# Computational Optimization of an Antibody Fv against a VOC Domain-Containing Protein

The target is a VOC domain-containing protein from Eubacteriales; the sequence shown may be one domain of it. The binder is an antibody Fv. Every structure and every outcome below is computed, and no binding has been measured in the laboratory.

Target sequence: MIIGIDHVGIAVKNLEKTLSLHRDVLGLEVKRDIMNIEDQKMRNVLIKVGDSSFEIMEPTDPASAVAKYIEAKGEGVQHISLKVDNIEETIARFKEKGIIFTSEKPLQYGNVKVIFAHPKSTGGILFEFCERAE

Starting design, heavy chain then light chain: VH: QVQLVQSGAEVRKPGASTKVSCKASGYTKELAEIHWVRQAPGQGLEWMGIIYYAESITTYAQKLQGRVTMTRDTSTSTVYMELSSLRSEDTAVYYCARPFFPWGPNDFWLAYWGQGTLVTVSS VL: QSVLTQPSSVSGTPGQRVTISCSGSSSNIGSNDVNWYQQLPGTAPKLLIYGNSNRESGVPDRFSGSKSGTSASLAISGLQSEDEADYYCAAADDSLDGVVFGGGTKLTVL

Folding the sequences together gives this model.
Amino acid sequence: MIIGIDHVGIAVKNLEKTLSLHRDVLGLEVKRDIMNIEDQKMRNVLIKVGDSSFEIMEPTDPASAVAKYIEAKGEGVQHISLKVDNIEETIARFKEKGIIFTSEKPLQYGNVKVIFAHPKSTGGILFEFCERAE
Amino acid sequence: QVQLVQSGAEVRKPGASTKVSCKASGYTKELAEIHWVRQAPGQGLEWMGIIYYAESITTYAQKLQGRVTMTRDTSTSTVYMELSSLRSEDTAVYYCARPFFPWGPNDFWLAYWGQGTLVTVSS
Amino acid sequence: QSVLTQPSSVSGTPGQRVTISCSGSSSNIGSNDVNWYQQLPGTAPKLLIYGNSNRESGVPDRFSGSKSGTSASLAISGLQSEDEADYYCAAADDSLDGVVFGGGTKLTVL
Repeated sequence: MIIGIDHVGIAVKNLEKTLSLHRDVLGLEVKRDIMNIEDQKMRNVLIKVGDSSFEIMEPTDPASAVAKYIEAKGEGVQHISLKVDNIEETIARFKEKGIIFTSEKPLQYGNVKVIFAHPKSTGGILFEFCERAE
Repeated sequence: QVQLVQSGAEVRKPGASTKVSCKASGYTKELAEIHWVRQAPGQGLEWMGIIYYAESITTYAQKLQGRVTMTRDTSTSTVYMELSSLRSEDTAVYYCARPFFPWGPNDFWLAYWGQGTLVTVSS
Repeated sequence: QSVLTQPSSVSGTPGQRVTISCSGSSSNIGSNDVNWYQQLPGTAPKLLIYGNSNRESGVPDRFSGSKSGTSASLAISGLQSEDEADYYCAAADDSLDGVVFGGGTKLTVL
């Protein structure tokens, strides 16, 4: 079952400028400070929004996926992550309803499992589903 | 970086089938889709179809419908294209290719290509 | 017959600007982004331009793409001998539920 929005991924050209807007103008709290994600050639920051977050992503290399997204689509919301209580059960149920996933199995990052749905099957929106072990 | 490595050249007789493999290596955790494109000698590029890797959902070019089948083996990160009832005009180099990542429903920017597989149909 | 129409050949001399046209319909170029591929003899195609006008990594800025209505154009300025290749436009086609290519344009550098 979908139990909420986990985060909204936002692609930007200038991380510090965007962070200043969210923190200083919008009054939002930083949940996790700026990190360099070398494998994805980007930096990101997590900003708390109620029980959810904004993930602000800035490319560090023009060959990065985030840089190519910005060139093709512009800055903005790149994906929406939906929190689920059981990712394997969610995958099975949504496959029956015609959702196309981008991998056969969830990817594991620490205590979080994630999977993306192909936008062809979700009305042109890049959805991620995530399950967090508590 | 993602790399696509295809099986070797084949010679087939008319009426037979050919099955070309395309193995993804490197960072394959988000492999979403594989396209197949062929090129007859001295001719242009012809799109054959797509397989959405995780679901084995396929869409084929209308003129090849009924003769082409695309499958995958997730344990080896490999996709197969099988073309049956071969004719001399099926002689071509067969390529597999994929986009960066599917951020939109029609993002068919084929950034990664296999080296090509020559299939020759002769009697 | 290719769904997208390109001239079969174009030519230019070193240093000149050439353009390669690509004509389609409302179901392909009119509704979807255009991509361009370069193919050197004996090699696989290489993505050159994506999303109508964005250069792929490593592509010189003398290559540019544009789209207007149901037509697209690839321009090559400062023509060089290594640009001699075949060039293909491509787009998704909503009515065919797939990808369509142009017939290809052979560029000759005189």

Residues are numbered sequentially along each chain as shown, not by an antibody numbering scheme.

In the starting model, the heavy chain supplies most of the interface. CDR-H1 and CDR-H2 cover the target's I99–E104 loop, with L107 and H118 close by. Heavy-chain Y52 rests against target I100 and H118, while heavy-chain E55 forms a salt bridge with target K95. CDR-H3 reaches from the strand residue F116 to the helix carrying A65, K68, Y69, A72 and K73. The light chain borders that helix through Y50, N54 and E56, and its D97 pairs with target K120. This design is the first baseline. Each round changes one or two residues of the current baseline, and a change is carried forward only if the result is predicted to be better.

Round 1. Two heavy-chain CDR-H3 mutations are made together, F101Y and D107K. In the baseline, F101 packs against target F116 and L126, and D107 forms a salt bridge with target K73. The predicted effect is strongly negative, and the baseline is unchanged. The model no longer places either new residue with confidence. Lysine at 107 would set a positive charge against K73, a likely source of trouble, although the round cannot separate it from the hydroxyl added at 101.

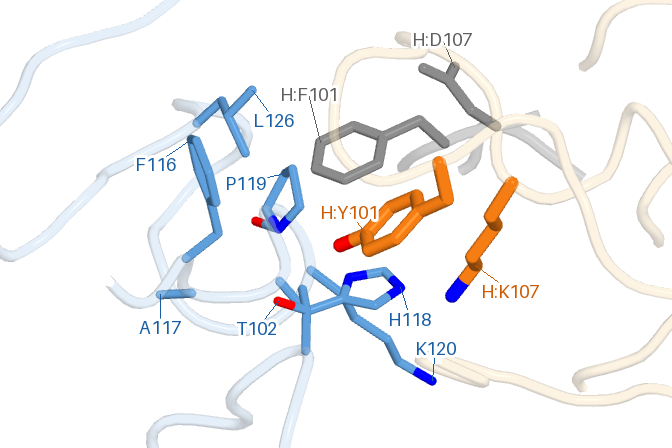
Heavy-chain F101Y and D107K near target F116, L126 and K120, with old side chains in gray, new ones in orange and target residues in blue. Throughout, dashed lines are the polar contacts of just the one model drawn; the text counts only contacts that most of the models share.

Round 2. Heavy-chain CDR-H1 receives E30I and E33Q. E30 lies against target L107, and E33 hydrogen-bonds to target H118. The pair is expected to be a much weaker binder, so neither mutation is kept. Neither new side chain has a reliable modelled position. Both changes remove a negative charge, which may matter beside H118, but the two contributions remain entangled.

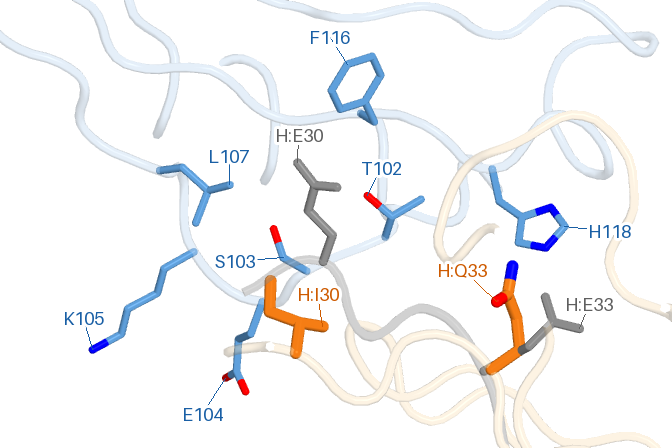
Heavy-chain E30I and E33Q, laid onto the earlier design's pose, near target L107 and H118.

Round 3. The single mutation P102R alters heavy-chain CDR-H3 where the proline packs on target H118. Predicted affinity falls sharply, and P102 stays in the baseline. The arginine has no dependable placement in the model. A plausible reason is that a long, charged side chain replaces a compact, nonpolar one.

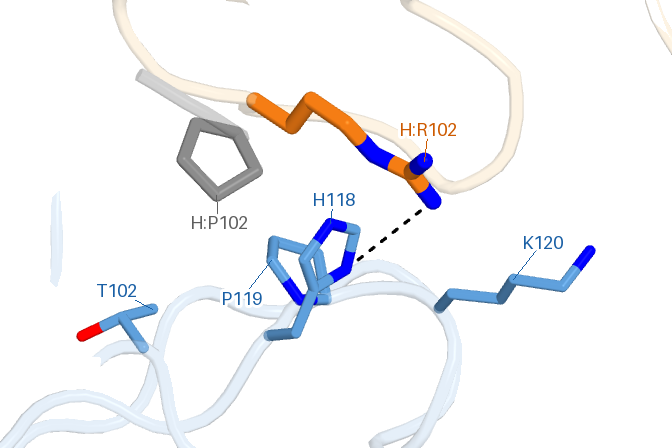
Heavy-chain P102R near target H118, P119 and K120.

Round 4. G104W puts the largest natural side chain at a CDR-H3 position that has none. Heavy-chain G104 makes only slight contact with target H118 and P119. The mutation is predicted to be severely damaging, and the baseline keeps its glycine. No trustworthy position emerges for the tryptophan, probably because so much bulk does not fit where the chain runs close to the target.

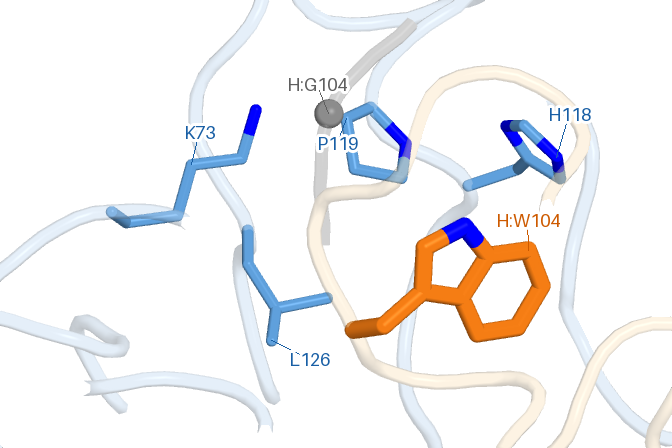
Heavy-chain G104W, laid onto the earlier design's pose, near target H118 and P119.

Round 5. One mutation falls in each chain: heavy-chain D107S and light-chain D97Y. The first aspartate forms a salt bridge with target K73, the second with target K120. The double mutant ranks far worse, and both aspartates are retained. Neither replacement is confidently placed. Each mutation takes away a negative charge that faces a lysine, which probably hurts, but their separate effects cannot be read from this pair.

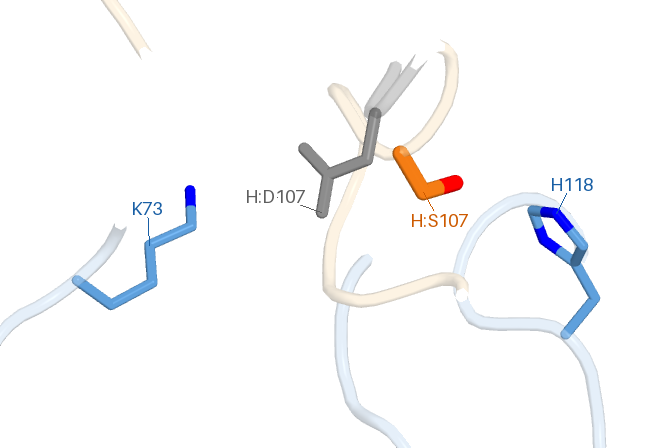
Heavy-chain D107S near target K73 and H118.

Round 6. CDR-H3 position 104 is changed again, this time by G104P. The heavy-chain glycine still has only its light contact with target H118 and P119. The predicted effect is heavily negative, and the mutation is dropped. The proline, too, lacks a confident modelled position. Proline is far smaller than tryptophan but stiffens the backbone, so this site may need glycine's freedom as well as its small size.

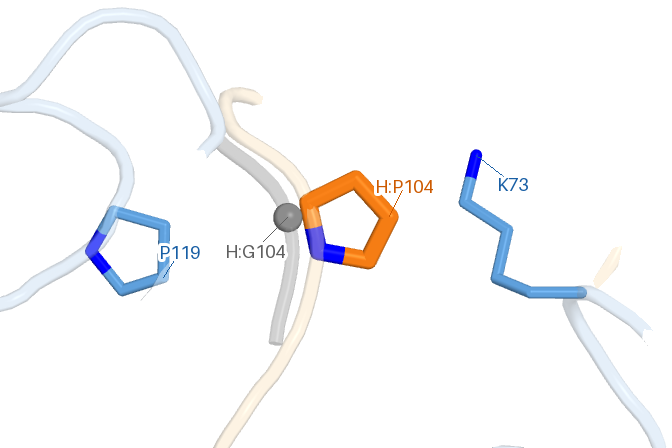
Heavy-chain G104P near target K73 and P119.

Round 7. Y52H in CDR-H2 is combined with F100Q in CDR-H3, both in the heavy chain. Y52 packs on target I100 and H118, and F100 packs on target K68. This variant is expected to bind much more weakly, so the baseline does not move. Neither new residue settles into a reliable place. Both mutations give up a large aromatic surface for something smaller and more polar, a likely cost, though the round does not show which loss weighs more.

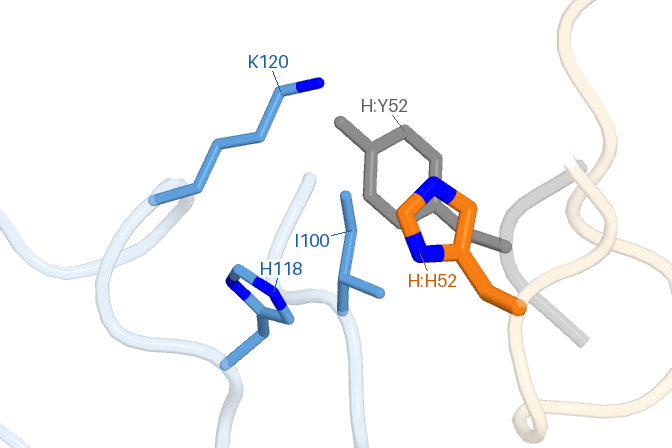
Heavy-chain Y52H near target I100, H118 and K120.

Round 8. Two more CDR-H3 residues change together, W103F and L110F. Heavy-chain W103 packs on target A65, K68 and Y69, whereas L110 has no steady target contact. The pair ranks better, and both mutations are carried into a new baseline. F103 keeps all three of the tryptophan's contacts, and F110 still has none, while the heavy-chain E55 salt bridge with target K95 disappears. The listed contacts therefore do not explain the gain; they show only that a smaller aromatic ring can cover the same patch.

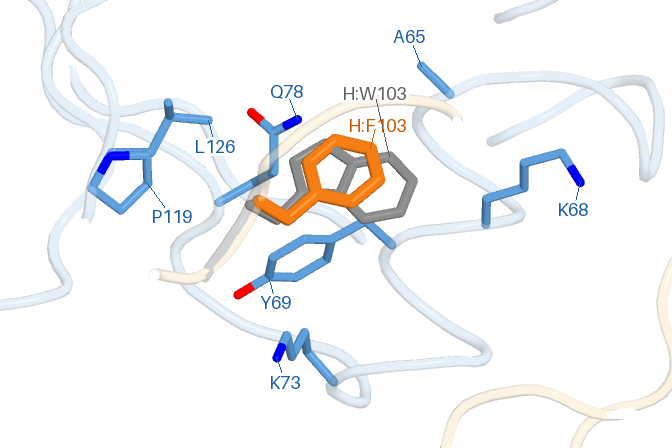
Heavy-chain W103F near target A65, K68 and Y69.

Round 9. K29P changes CDR-H1 where the heavy-chain lysine lies against target L107. The mutation is predicted to be tolerated, with essentially no change in ranking, and it is not carried forward. P29 makes the same contact with L107, and a salt bridge appears between heavy-chain R72 and target E104. The preserved nonpolar contact fits the neutral result, and the extra charge pair brings no visible benefit.

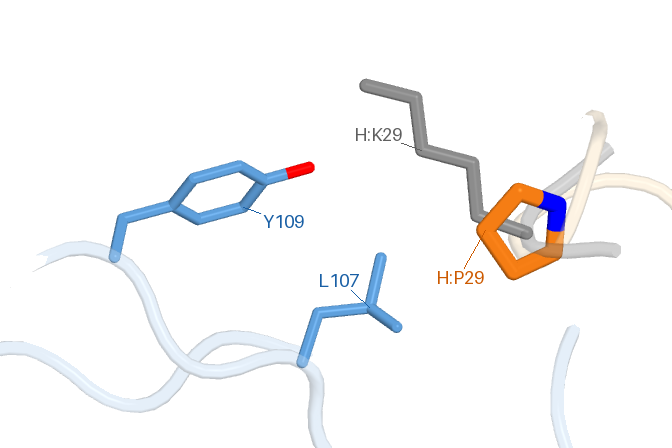
Heavy-chain K29P near target L107 and Y109.

Round 10. The light chain is altered by N54W in CDR-L2. N54 packs on target E71 and hydrogen-bonds to its backbone. Predicted affinity falls, less drastically than in the most damaging rounds, and N54 remains. W54 is modelled with the same packing and the same hydrogen bond, so the contacts do not account for the drop. The tryptophan's extra bulk may carry a cost that they do not show.

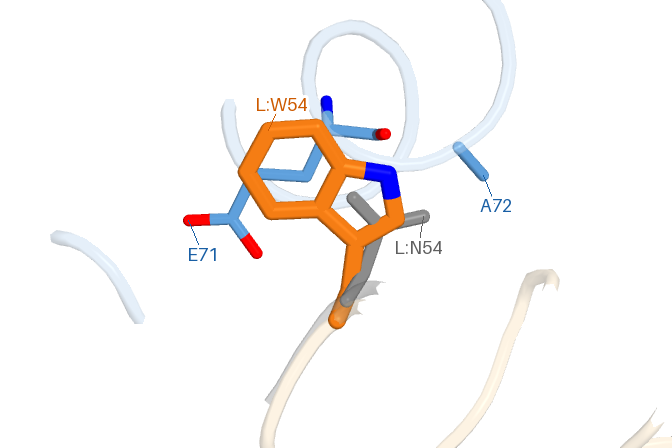
Light-chain N54W near target E71 and A72.

Round 11. P102D and F103L alter neighboring heavy-chain residues in CDR-H3. In the current baseline, P102 packs on target H118 and P119, and F103 covers A65, K68 and Y69. The combination is predicted to be severely damaging, and the baseline stands. Neither residue is placed with confidence. A charge again replaces the nonpolar P102, as in P102R, and an aromatic ring is lost at 103; either could contribute.

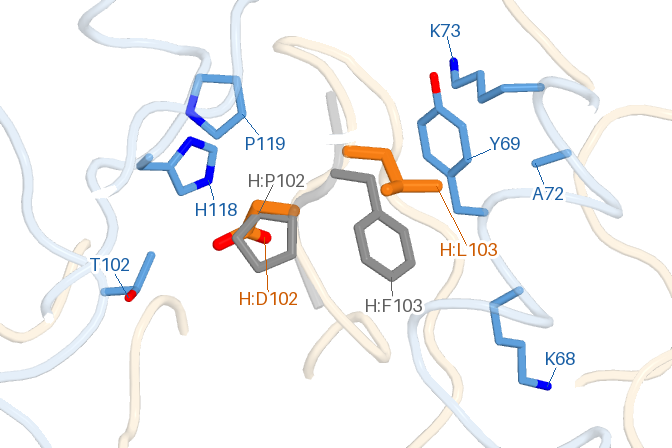
Heavy-chain P102D and F103L near target H118, K68 and Y69.

Round 12. E55Q exchanges a charged side chain for a neutral one of similar size in heavy-chain CDR-H2. E55 packs on target K95 and I100 and hydrogen-bonds to the backbone of F101, its salt bridge with K95 having already gone. The mutation is predicted to be advantageous and joins the baseline. Q55 keeps these contacts and adds a hydrogen bond to the backbone of I99, while light-chain Y50 gains one to target E71. An uncharged, hydrogen-bonding side chain seems well matched to this exposed loop backbone.

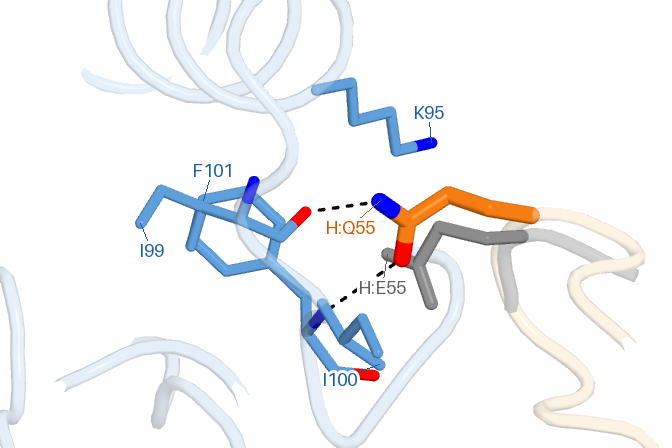
Heavy-chain E55Q near target K95, I99, I100 and F101.

Round 13. Y52I returns to CDR-H2, now as a single mutation. Heavy-chain Y52 packs on target I100 and H118. The variant is expected to be a much weaker binder, and the tyrosine stays. I52 still touches I100 but loses H118. Farther away, the heavy-chain A32 packing on T102, the light-chain Y50 hydrogen bond to E71 and the light-chain D97 salt bridge with K120 all vanish. Isoleucine is nonpolar but lacks the large aromatic ring, which appears to be what this site needs.

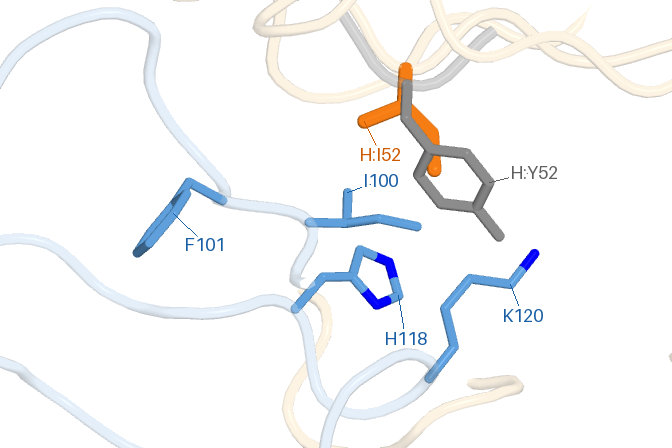
Heavy-chain Y52I near target I100, F101 and H118.

Round 14. Y50L changes a light-chain framework residue that hydrogen-bonds to target E71. The predicted effect is positive, and the mutation enters the baseline. L50 gives up the hydrogen bond and packs on target E71 and A72 instead. Light-chain E56 now also lies close to E71, an unfavorable pairing of like charges. Nonpolar packing beside A72 may outweigh both drawbacks.

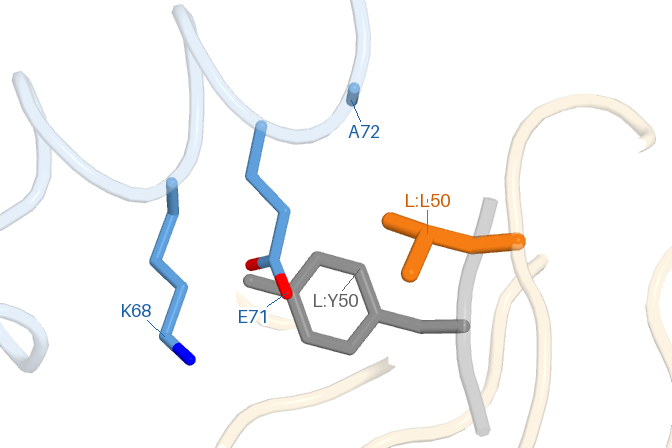
Light-chain Y50L near target K68, E71 and A72.

The last baseline is the overall best. It carries heavy-chain W103F, L110F and E55Q with light-chain Y50L, and it is predicted to be a far stronger binder than the starting design.

Final design, heavy chain then light chain: VH: QVQLVQSGAEVRKPGASTKVSCKASGYTKELAEIHWVRQAPGQGLEWMGIIYYAQSITTYAQKLQGRVTMTRDTSTSTVYMELSSLRSEDTAVYYCARPFFPFGPNDFWFAYWGQGTLVTVSS VL: QSVLTQPSSVSGTPGQRVTISCSGSSSNIGSNDVNWYQQLPGTAPKLLILGNSNRESGVPDRFSGSKSGTSASLAISGLQSEDEADYYCAAADDSLDGVVFGGGTKLTVL

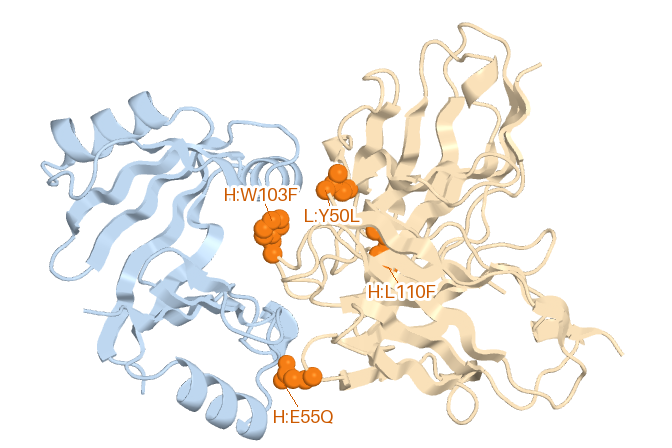
The whole final complex, with the target in pale blue, the binder in pale orange and the side chains that differ from the start as orange spheres.

What this target wants from a binder, as far as the predictions show, is a close match in shape and charge. Against target I100 and H118, they favor a large aromatic residue at heavy-chain 52: isoleucine alone is strongly disfavored, and histidine fails in a pair. At heavy-chain 55, beside the I99–F101 backbone, a neutral hydrogen-bonding glutamine is preferred to glutamate.

In CDR-H3, position 104 is best left as glycine, since both a bulky and a rigid replacement are predicted to be damaging. Position 102 favors compact, nonpolar proline; arginine alone is damaging, and aspartate does badly alongside a second change. An aromatic residue at 103 suits the patch formed by A65, K68 and Y69. Phenylalanine appears there in an improved pair and leucine in a poor one, so its own contribution is unproven.

Charge deserves equal care. Heavy-chain D107 faces K73, and light-chain D97 faces K120. Keeping both acidic is the cautious choice, although neither was tested alone. Around E71 and A72, the predictions favor a nonpolar leucine at light-chain 50 and a modest asparagine at 54 over tryptophan. Things to avoid are added positive charge facing the lysines, bulk where the chains run close together, and the loss of aromatic surface over H118.